A minibinder against a Thermococcus DUF835 domain

The surface covered by the binder in this study belonged to a DUF835 domain-containing protein from Thermococcus. It comprised a stretch of β-sheet, largely from the C-terminal part of the chain, together with neighboring helices and loops. Aliphatic and aromatic side chains lay there among many charged ones, notably arginines.

Target sequence: MPALKEIAELDSGVVLITGDAKRLVRMYLTEWSRRGKTILIEYIPFQIDGEVYIGSPYEGTSFDAYRIVNPLSRSKAEREKLHRWLARNRDKLILLYEGKYVKDSITRYAIRELIDYLIAYKRETVGFERIDVMRFEDGKIVESRTYVRRR

The starting design was a helical minibinder of 91 residues that could not be placed on the target with confidence.

Starting sequence: SKVSGPGSPVEELLSLEGLSEAEQKDHVRQSFNVAAEKNKKNPKVAPMAEYTDEELMKMSLDELYKLDSKAMIAGMEAELDAGAEAEAAEN

Modelled complex:
């Protein structure tokens, strides 16, 4: 399965994860840490195995991979600051986590130009969950895969 | 067996554990039908091939995933384009 496995093996790029998906966020940060990435986490610590630091996304703190929380729910000024920061950090591995269901956030923030992957998690009724994975190239979706599993 | 690196936990999470192939097919067919009906009502989405329930029932799981992916991409592209237009108009 190329899309989800590809993300676990990335060396650089921007991954947006949306929905009530803290488990997926923890899984990817853990896998990246196991691969030797130094993980920097904005604000709230996760319980992951490996070397983890808490820091500011806009300072010159050294890191290989970084988690940013609620980037799409911020003010226009904060989103513009994030845009500039992402443009300057194209060689990094960046995980953007938005806890709300994505649709309104994506449409209000022209995110397609900034991300390489979108993972949208949705809890289905009757005990199932859905994970939609999309790969972007030059602001266009070029691949999509849906996973449905029992919770 | 458990010596694989980053791929093992992801593959275990996404193995569709607990679903039979028939259950997986049912969910993907339902996903596709919902996406297709939504796209059909959206004038910004180009017309897509329609399938009867019987035709969908005969498809393999891999065929159903590919079909669902195409419907999802079409719908998401239309929503992203609409959002970008709306944000540009606010400026």
């Amino acid at each position: 399965m190329p899309a989800l496995k590809e993300i676990a093996e990335l060396d650089s790029g921007v991954v947006l994860i949306t929905g009530d998906a803290k488990r997926l966020v923890r899984m990817y940060l853990t896998e990246w840490s196991r691969r030797g990435k130094t993980i920097l986490i904005e604000y709230i610590p996760f319980q992951i195995d490996g070397e983890v630091y808490i820091g500011s996304p806009y300072e010159g703190t050294s890191f290989d991979a970084y988690r940013i929380v609620n980037p799409l729910s911020r003010s226009k000024a904060e989103r513009e600051k994030l845009h500039r920061w992402l443009a300057r950090n194209r060689d990094k591995l960046i995980l953007l986590y938005e806890g709300k269901y994505v649709k309104d956030s994506i449409t209000r923030y022209a995110i397609r130009e900034l991300i390489d992957y979108l993972i949208a998690y949705k809890r289905e009724t009757v005990g199932f969950e859905r994970i939609d994975v999309m790969r972007f190239e030059d602001g266009k979706i070029v691949e999509s895969r849906t996973y449905v599993r029992r919770r | 067996s458990k010596v694989s690196g980053p791929g093992s936990p992801v593959e275990e999470l996404l193995s569709l554990e607990g679903l039979s192939e028939a259950e997986q097919k049912d969910h993907v067919r339902q996903s596709f039908n919902v996406a297709a009906e939504k796209n059909k009502k959206n004038p910004k989405v180009a017309p897509m091939a329609e399938y009867t329930d019987e035709e969908l029932m005969k498809m393999s799981l891999d065929e159903l995933y590919k079909l669902d992916s195409k419907a999802m991409i079409a719908g998401m592209e239309a929503e992203l384009d609409a959002g970008a237009e709306a944000e540009a108009a606010e400026n």

All structures and effects on binding described here were inferred by computation, and none was observed in an experiment. Each candidate was made by mutating the incumbent, the best design up to that point, and was compared with it. Mutations always refer to the binder.

Candidate 1. I73P, in helix 4, underperformed the starting design in silico. Proline lacks the amide hydrogen that a helical hydrogen bond requires, so it may have distorted the helix. Neither design had a dependable pose in which to compare contacts.

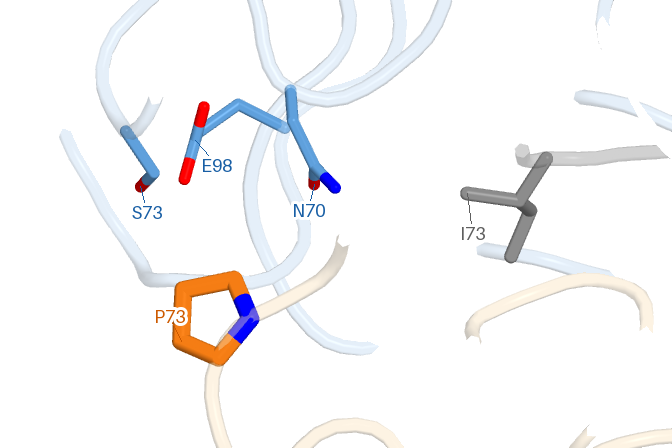
I73P near target Asn70, Ser73 and Glu98, with the old binder laid onto the new pose, the old side chain gray, the new one orange and target residues blue. Only one of the repeated predictions is pictured each time, with dashes for its possible hydrogen bonds; some don't hold up in repeat predictions, and the text doesn't count them.

Candidate 2. With K38Y in helix 2, the design underperformed in silico. A flexible cationic side chain had become a bulky aromatic one, but the binder's position remained uncertain, and no contact could be tied to the loss.

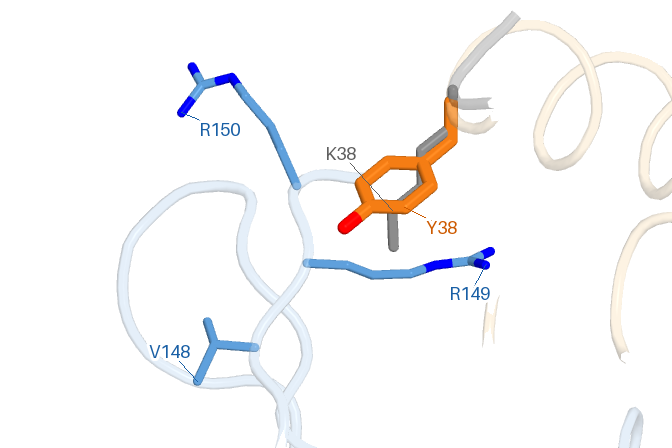
K38Y near target Val148, Arg149 and Arg150, with the old binder superposed on the new pose.

Candidate 3. The helix 4 mutation D68A underperformed the incumbent in silico. Alanine generally suits a helix better than aspartate does, although it gives up a charge and side-chain hydrogen bonding. Without a reliable pose, the cost of that exchange could not be traced.

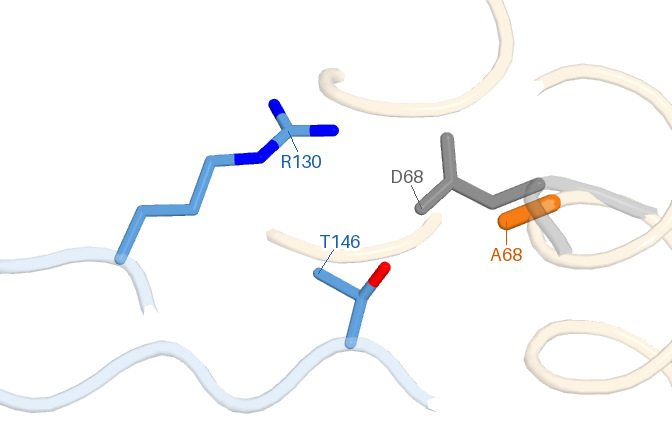
D68A with target Arg130 and Thr146.

Candidate 4. L80S, farther along helix 4, underperformed in silico. Serine offers much less nonpolar surface than leucine and is a poorer helix former. Either property might have mattered, but the complex was too uncertain to tell.

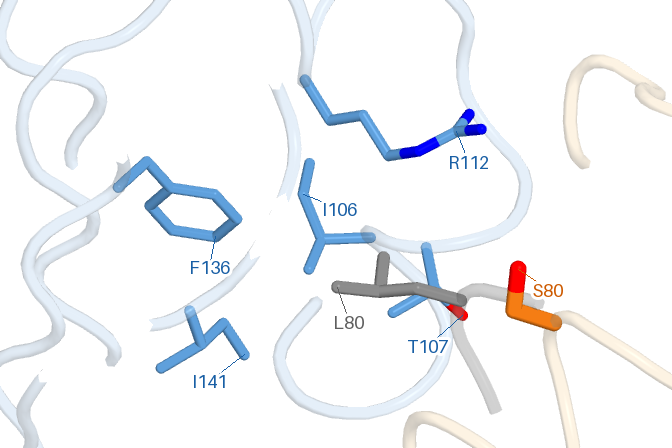
L80S among target Ile106, Thr107, Arg112, Phe136 and Ile141.

Candidate 5. E23Q and K38V in helix 2, combined with E79S in helix 4, underperformed in silico. Three charged side chains became neutral, no definite binding mode emerged, and the separate effects stayed unknown.

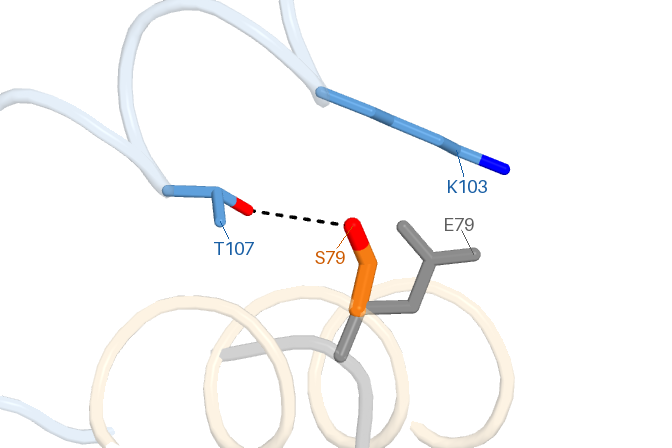
E79S beside target Lys103 and Thr107.

Candidate 6. The design carrying I73L underperformed in silico. This mutation preserved size and hydrophobicity in helix 4 and only moved the side chain's branch point. There were no trustworthy contacts to explain the result.

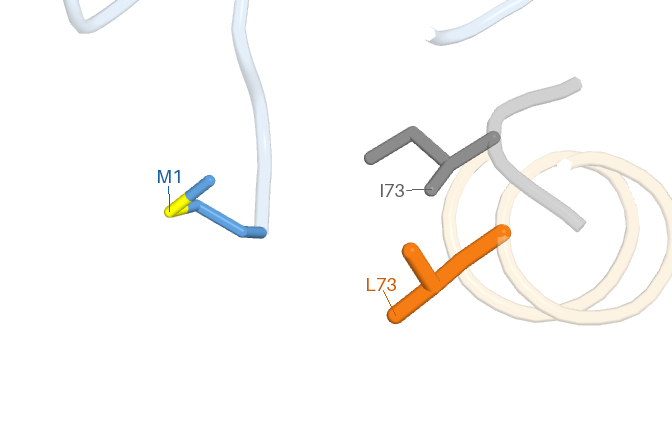
I73L near target Met1, with the old binder overlaid on the new pose.

Candidate 7. V10Q in helix 1, H27F in helix 2 and Y65E in helix 4 together underperformed in silico. Positions 10 and 65 became more polar and position 27 less so, while the placement stayed unresolved. The starting design remained the incumbent.

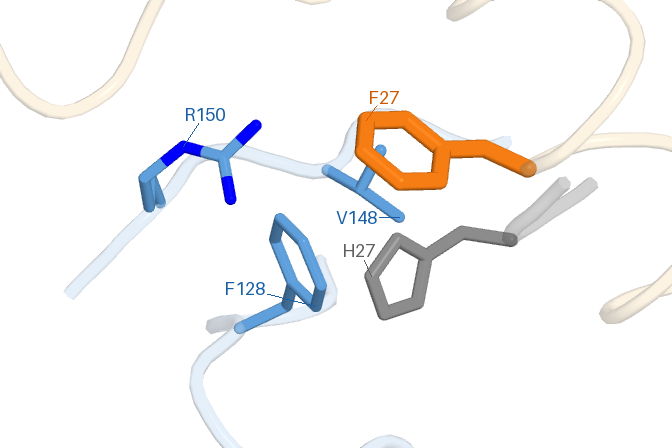
H27F with target Phe128, Val148 and Arg150.

Candidate 8. Joining H27F to the loop mutations K2L and E17D gave a design that outperformed the incumbent in silico, and all three were carried forward. The binder now had a well-defined pose. Its Phe27 lay against target Glu124, Arg130, Thr146 and Val148, a patch of sheet where methyl groups and the aliphatic stems of charged residues can support an aromatic ring. Binder Leu2 made no consistent contact, and Asp17 only grazed target Arg150. The contacts made Phe27 a plausible contributor, but it was never tested alone, and it had not been enough in candidate 7.

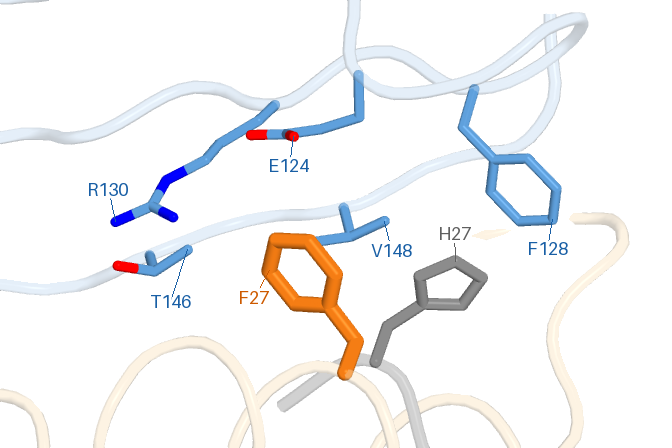
H27F among target Glu124, Phe128, Arg130, Thr146 and Val148.

Candidate 9. G18S in a loop, the reversion F27H and E77R in helix 4 underperformed in silico by a wide margin. In the incumbent, the backbone of Gly18 had hydrogen-bonded to target Arg150, and Phe27 had covered its patch of sheet. Binder Glu77 had formed a salt bridge with target Arg112, rested against Lys140 and Ile141, and hydrogen-bonded to the backbone of Ile141. After mutation, the pose was no longer reliable. An arginine facing Arg112 would be expected to repel it, although any of the three changes could have contributed.

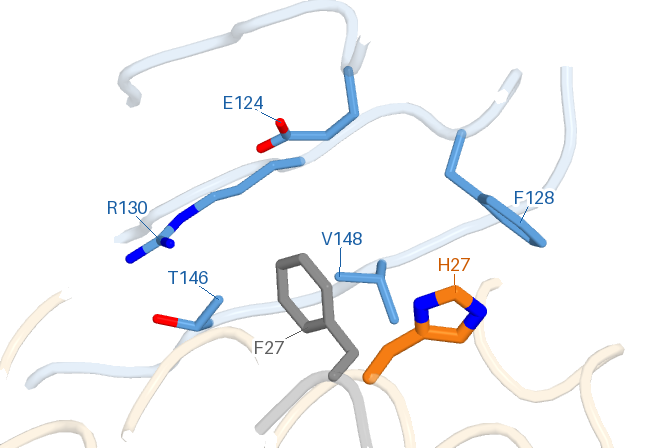
F27H among target Glu124, Phe128, Arg130, Thr146 and Val148.

Candidate 10. M72Q, alone in helix 4, outperformed the incumbent in silico and was retained. Binder Met72 had packed against target Met134, whereas Gln72 only brushed Arg130, Met134 and Ser144. Elsewhere, binder Val10 lost contact with target Ala8, and target Arg108 lost both its packing with binder Glu87 and its salt bridge with Glu90. These losses did not explain the improvement. Possibly an amide was better suited to the partly polar surroundings.

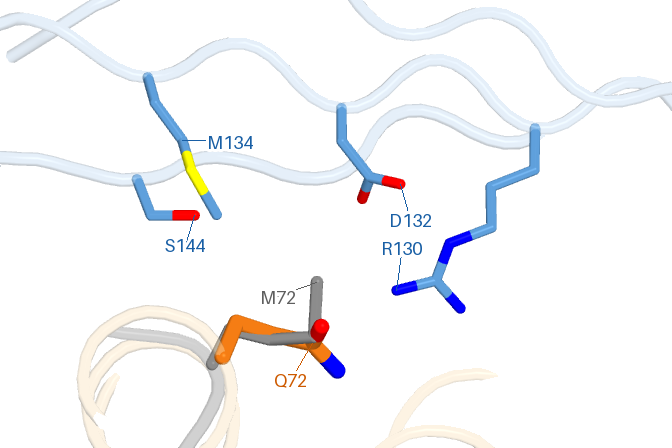
M72Q with target Arg130, Asp132, Met134 and Ser144.

Candidate 11. The single mutation S69N in helix 4 greatly underperformed in silico. Binder Ser69 had hydrogen-bonded to the backbone of target Ser144, while Asn69 bonded to Thr146 instead. Binder Phe27 lost contact with target Thr146 and gained Glu124, and binder Tyr65 parted from target Arg145. In helix 1, Val10 moved from target Met27 to Ala8, and Leu13 reached target Leu4. The short serine probably allowed the helix to sit close to the strand, a fit that the longer amide could not reproduce even with a hydrogen bond of its own.

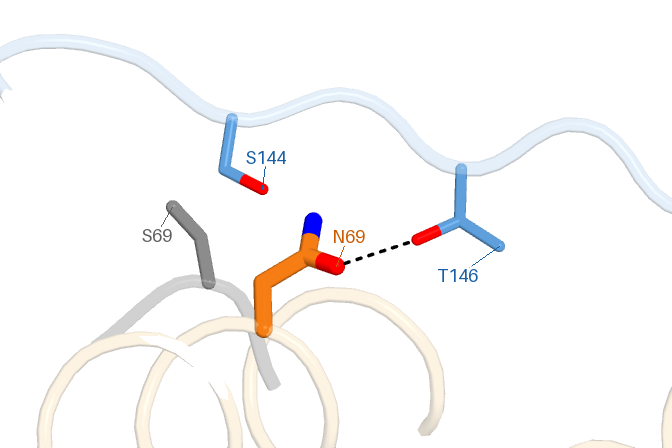
S69N beside target Ser144 and Thr146.

Candidate 12. Three mutations in helix 4, I73V, E79T and E87V, jointly underperformed in silico. The smaller Val73 still met target Ile141 and Ser144 but no longer reached Glu143. Binder Glu79 had made a salt bridge with target Arg108 and a backbone hydrogen bond to Ser105, whereas Thr79 merely leaned on target Lys103. Binder Val87 kept contact with target Tyr109 and added Arg108, but forfeited the glutamate's salt bridge to target Arg79. New contacts joined binder Leu13, Gly18 and Leu80 to target Ile131, Arg150 and Ile106, respectively. These apparently did not make up for the lost ion pairs and the reduced packing at position 73.

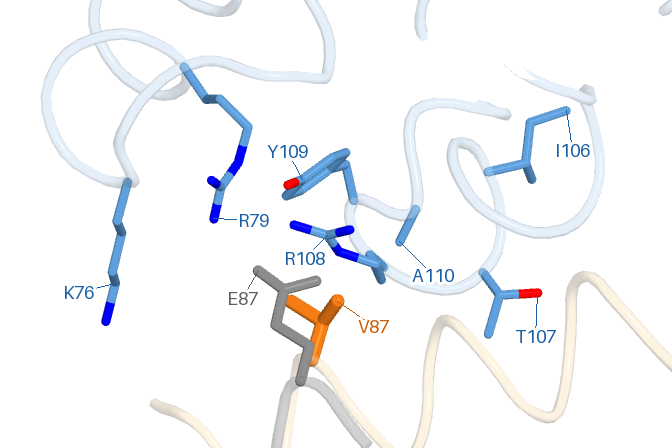
E87V with nearby target residues, including Arg79, Arg108 and Tyr109.

Candidate 13. E11D and L14I in helix 1, with A84K in helix 4, underperformed heavily in silico. Previously, binder Glu11 had paired with target Lys5, Leu14 had packed against target Leu4 and Tyr147, and Ala84 had touched target Tyr109. The new design could not be positioned with confidence. A shorter acid, a rebranched hydrophobic residue and a positive charge near target arginines were all possible causes.

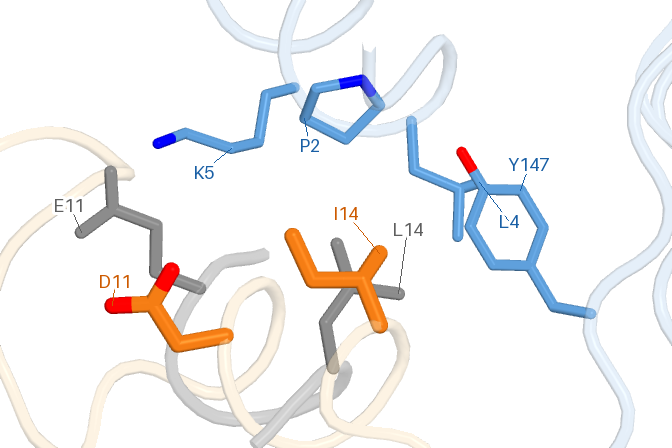
L14I and E11D with target Pro2, Leu4, Lys5 and Tyr147.

Candidate 14. With I73K as its only mutation, the design underperformed severely in silico. Binder Ile73 had rested on target Ile141, Glu143 and Ser144, and with lysine the pose became uncertain. Although Glu143 offered an opposite charge, the site seemed to need compact nonpolar packing. The earlier results with proline, leucine and valine were consistent with a preference for isoleucine's particular shape, though the first two lacked reliable poses and valine came with other mutations.

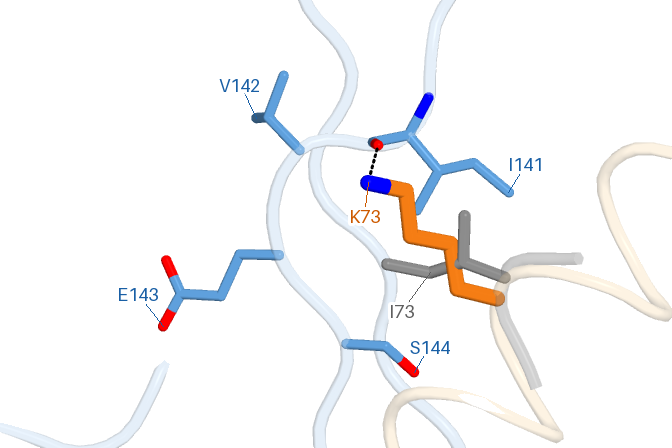
I73K beside target Ile141, Val142, Glu143 and Ser144.

Candidate 15. A84E outperformed the incumbent in silico and was carried forward. Where Ala84 of helix 4 had touched target Tyr109, Glu84 packed against Thr107 and formed a salt bridge with Arg112. Binder Leu80 also gained contact with target Ile106, and binder Glu87 with target Arg108. The ion pair and added packing presumably outweighed the nearby like charge of target Glu113. This reading agreed with the result for lysine in candidate 13, although that mutation had not been isolated.

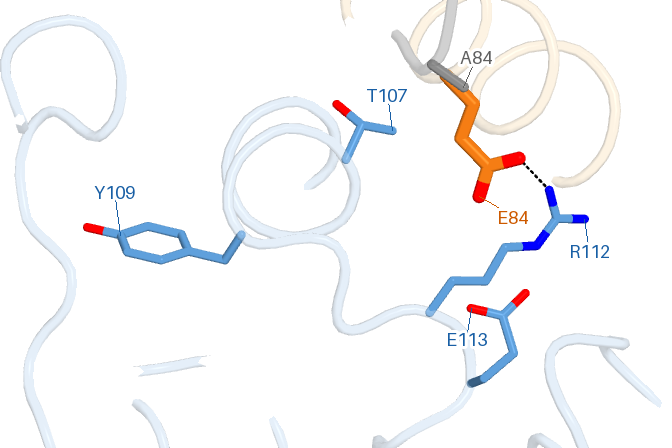
A84E with target Thr107, Tyr109, Arg112 and Glu113.

Candidate 16. V10L in helix 1, V28I in helix 2 and D68N in helix 4 together outperformed the incumbent in silico and were kept. Binder Val10 had touched target Ala8, while the longer Leu10 lay against Met27, Tyr28 and Glu31 on a target helix. Binder Ile28 reached target Thr146, where valine had made no steady contact, and Asn68 preserved aspartate's hydrogen bond to that threonine without the charge. Fuller packing was a reasonable explanation, but the gain could not be assigned to one mutation.

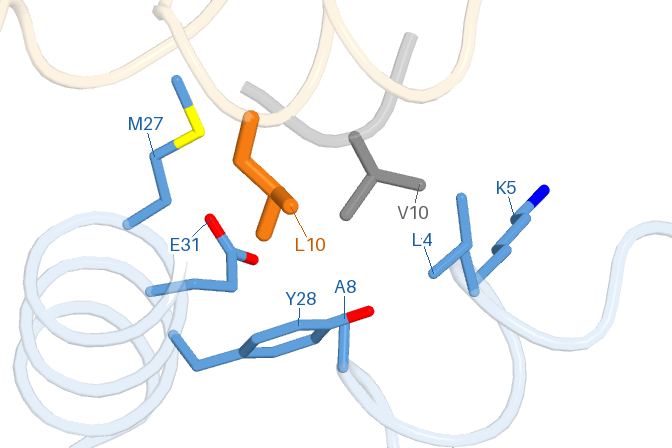
V10L among target Leu4, Lys5, Ala8, Met27, Tyr28 and Glu31.

Candidate 16 was the best design overall. Carrying K2L, V10L, E17D, H27F, V28I, D68N, M72Q and A84E, it far outperformed the starting design in silico and had a confidently predicted interface.

Final sequence: SLVSGPGSPLEELLSLDGLSEAEQKDFIRQSFNVAAEKNKKNPKVAPMAEYTDEELMKMSLDELYKLNSKAQIAGMEAELDAGEEAEAAEN

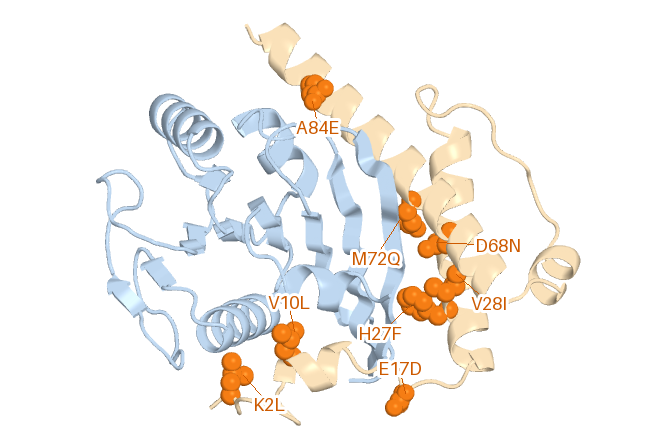
The whole final complex, with the target pale blue, the binder pale orange and side chains that differ from the start as orange spheres.

The predictions favored a binder whose helix 4 lay along the target's sheet and adjoining helix and loop. Binder Ser69 supplied a short hydrogen bond to the backbone of target Ser144, and Asn68 bonded to target Thr146. Binder Ile73, Met76 and Leu80 formed a nonpolar ridge over target Ile106, Met134, Phe136 and Ile141. Acids were favored opposite arginines, with binder Glu77, Asp81 and Glu84 around target Arg112, and binder Glu23 facing target Arg150. The best model also set an aromatic ring at binder position 27 and an isoleucine at 28 against the sheet, and leucines at 10, 13 and 14 against the target's N-terminal helices, although none of these was tested alone.

Among single mutations, the predictions preferred glutamate to alanine at binder position 84 and glutamine to methionine at 72. They argued most clearly against lengthening Ser69 to asparagine or putting lysine in place of Ile73. On the less direct evidence of combined mutations, they also disfavored removing acids from, or adding positive charge to, the part of helix 4 that faced the target's arginines.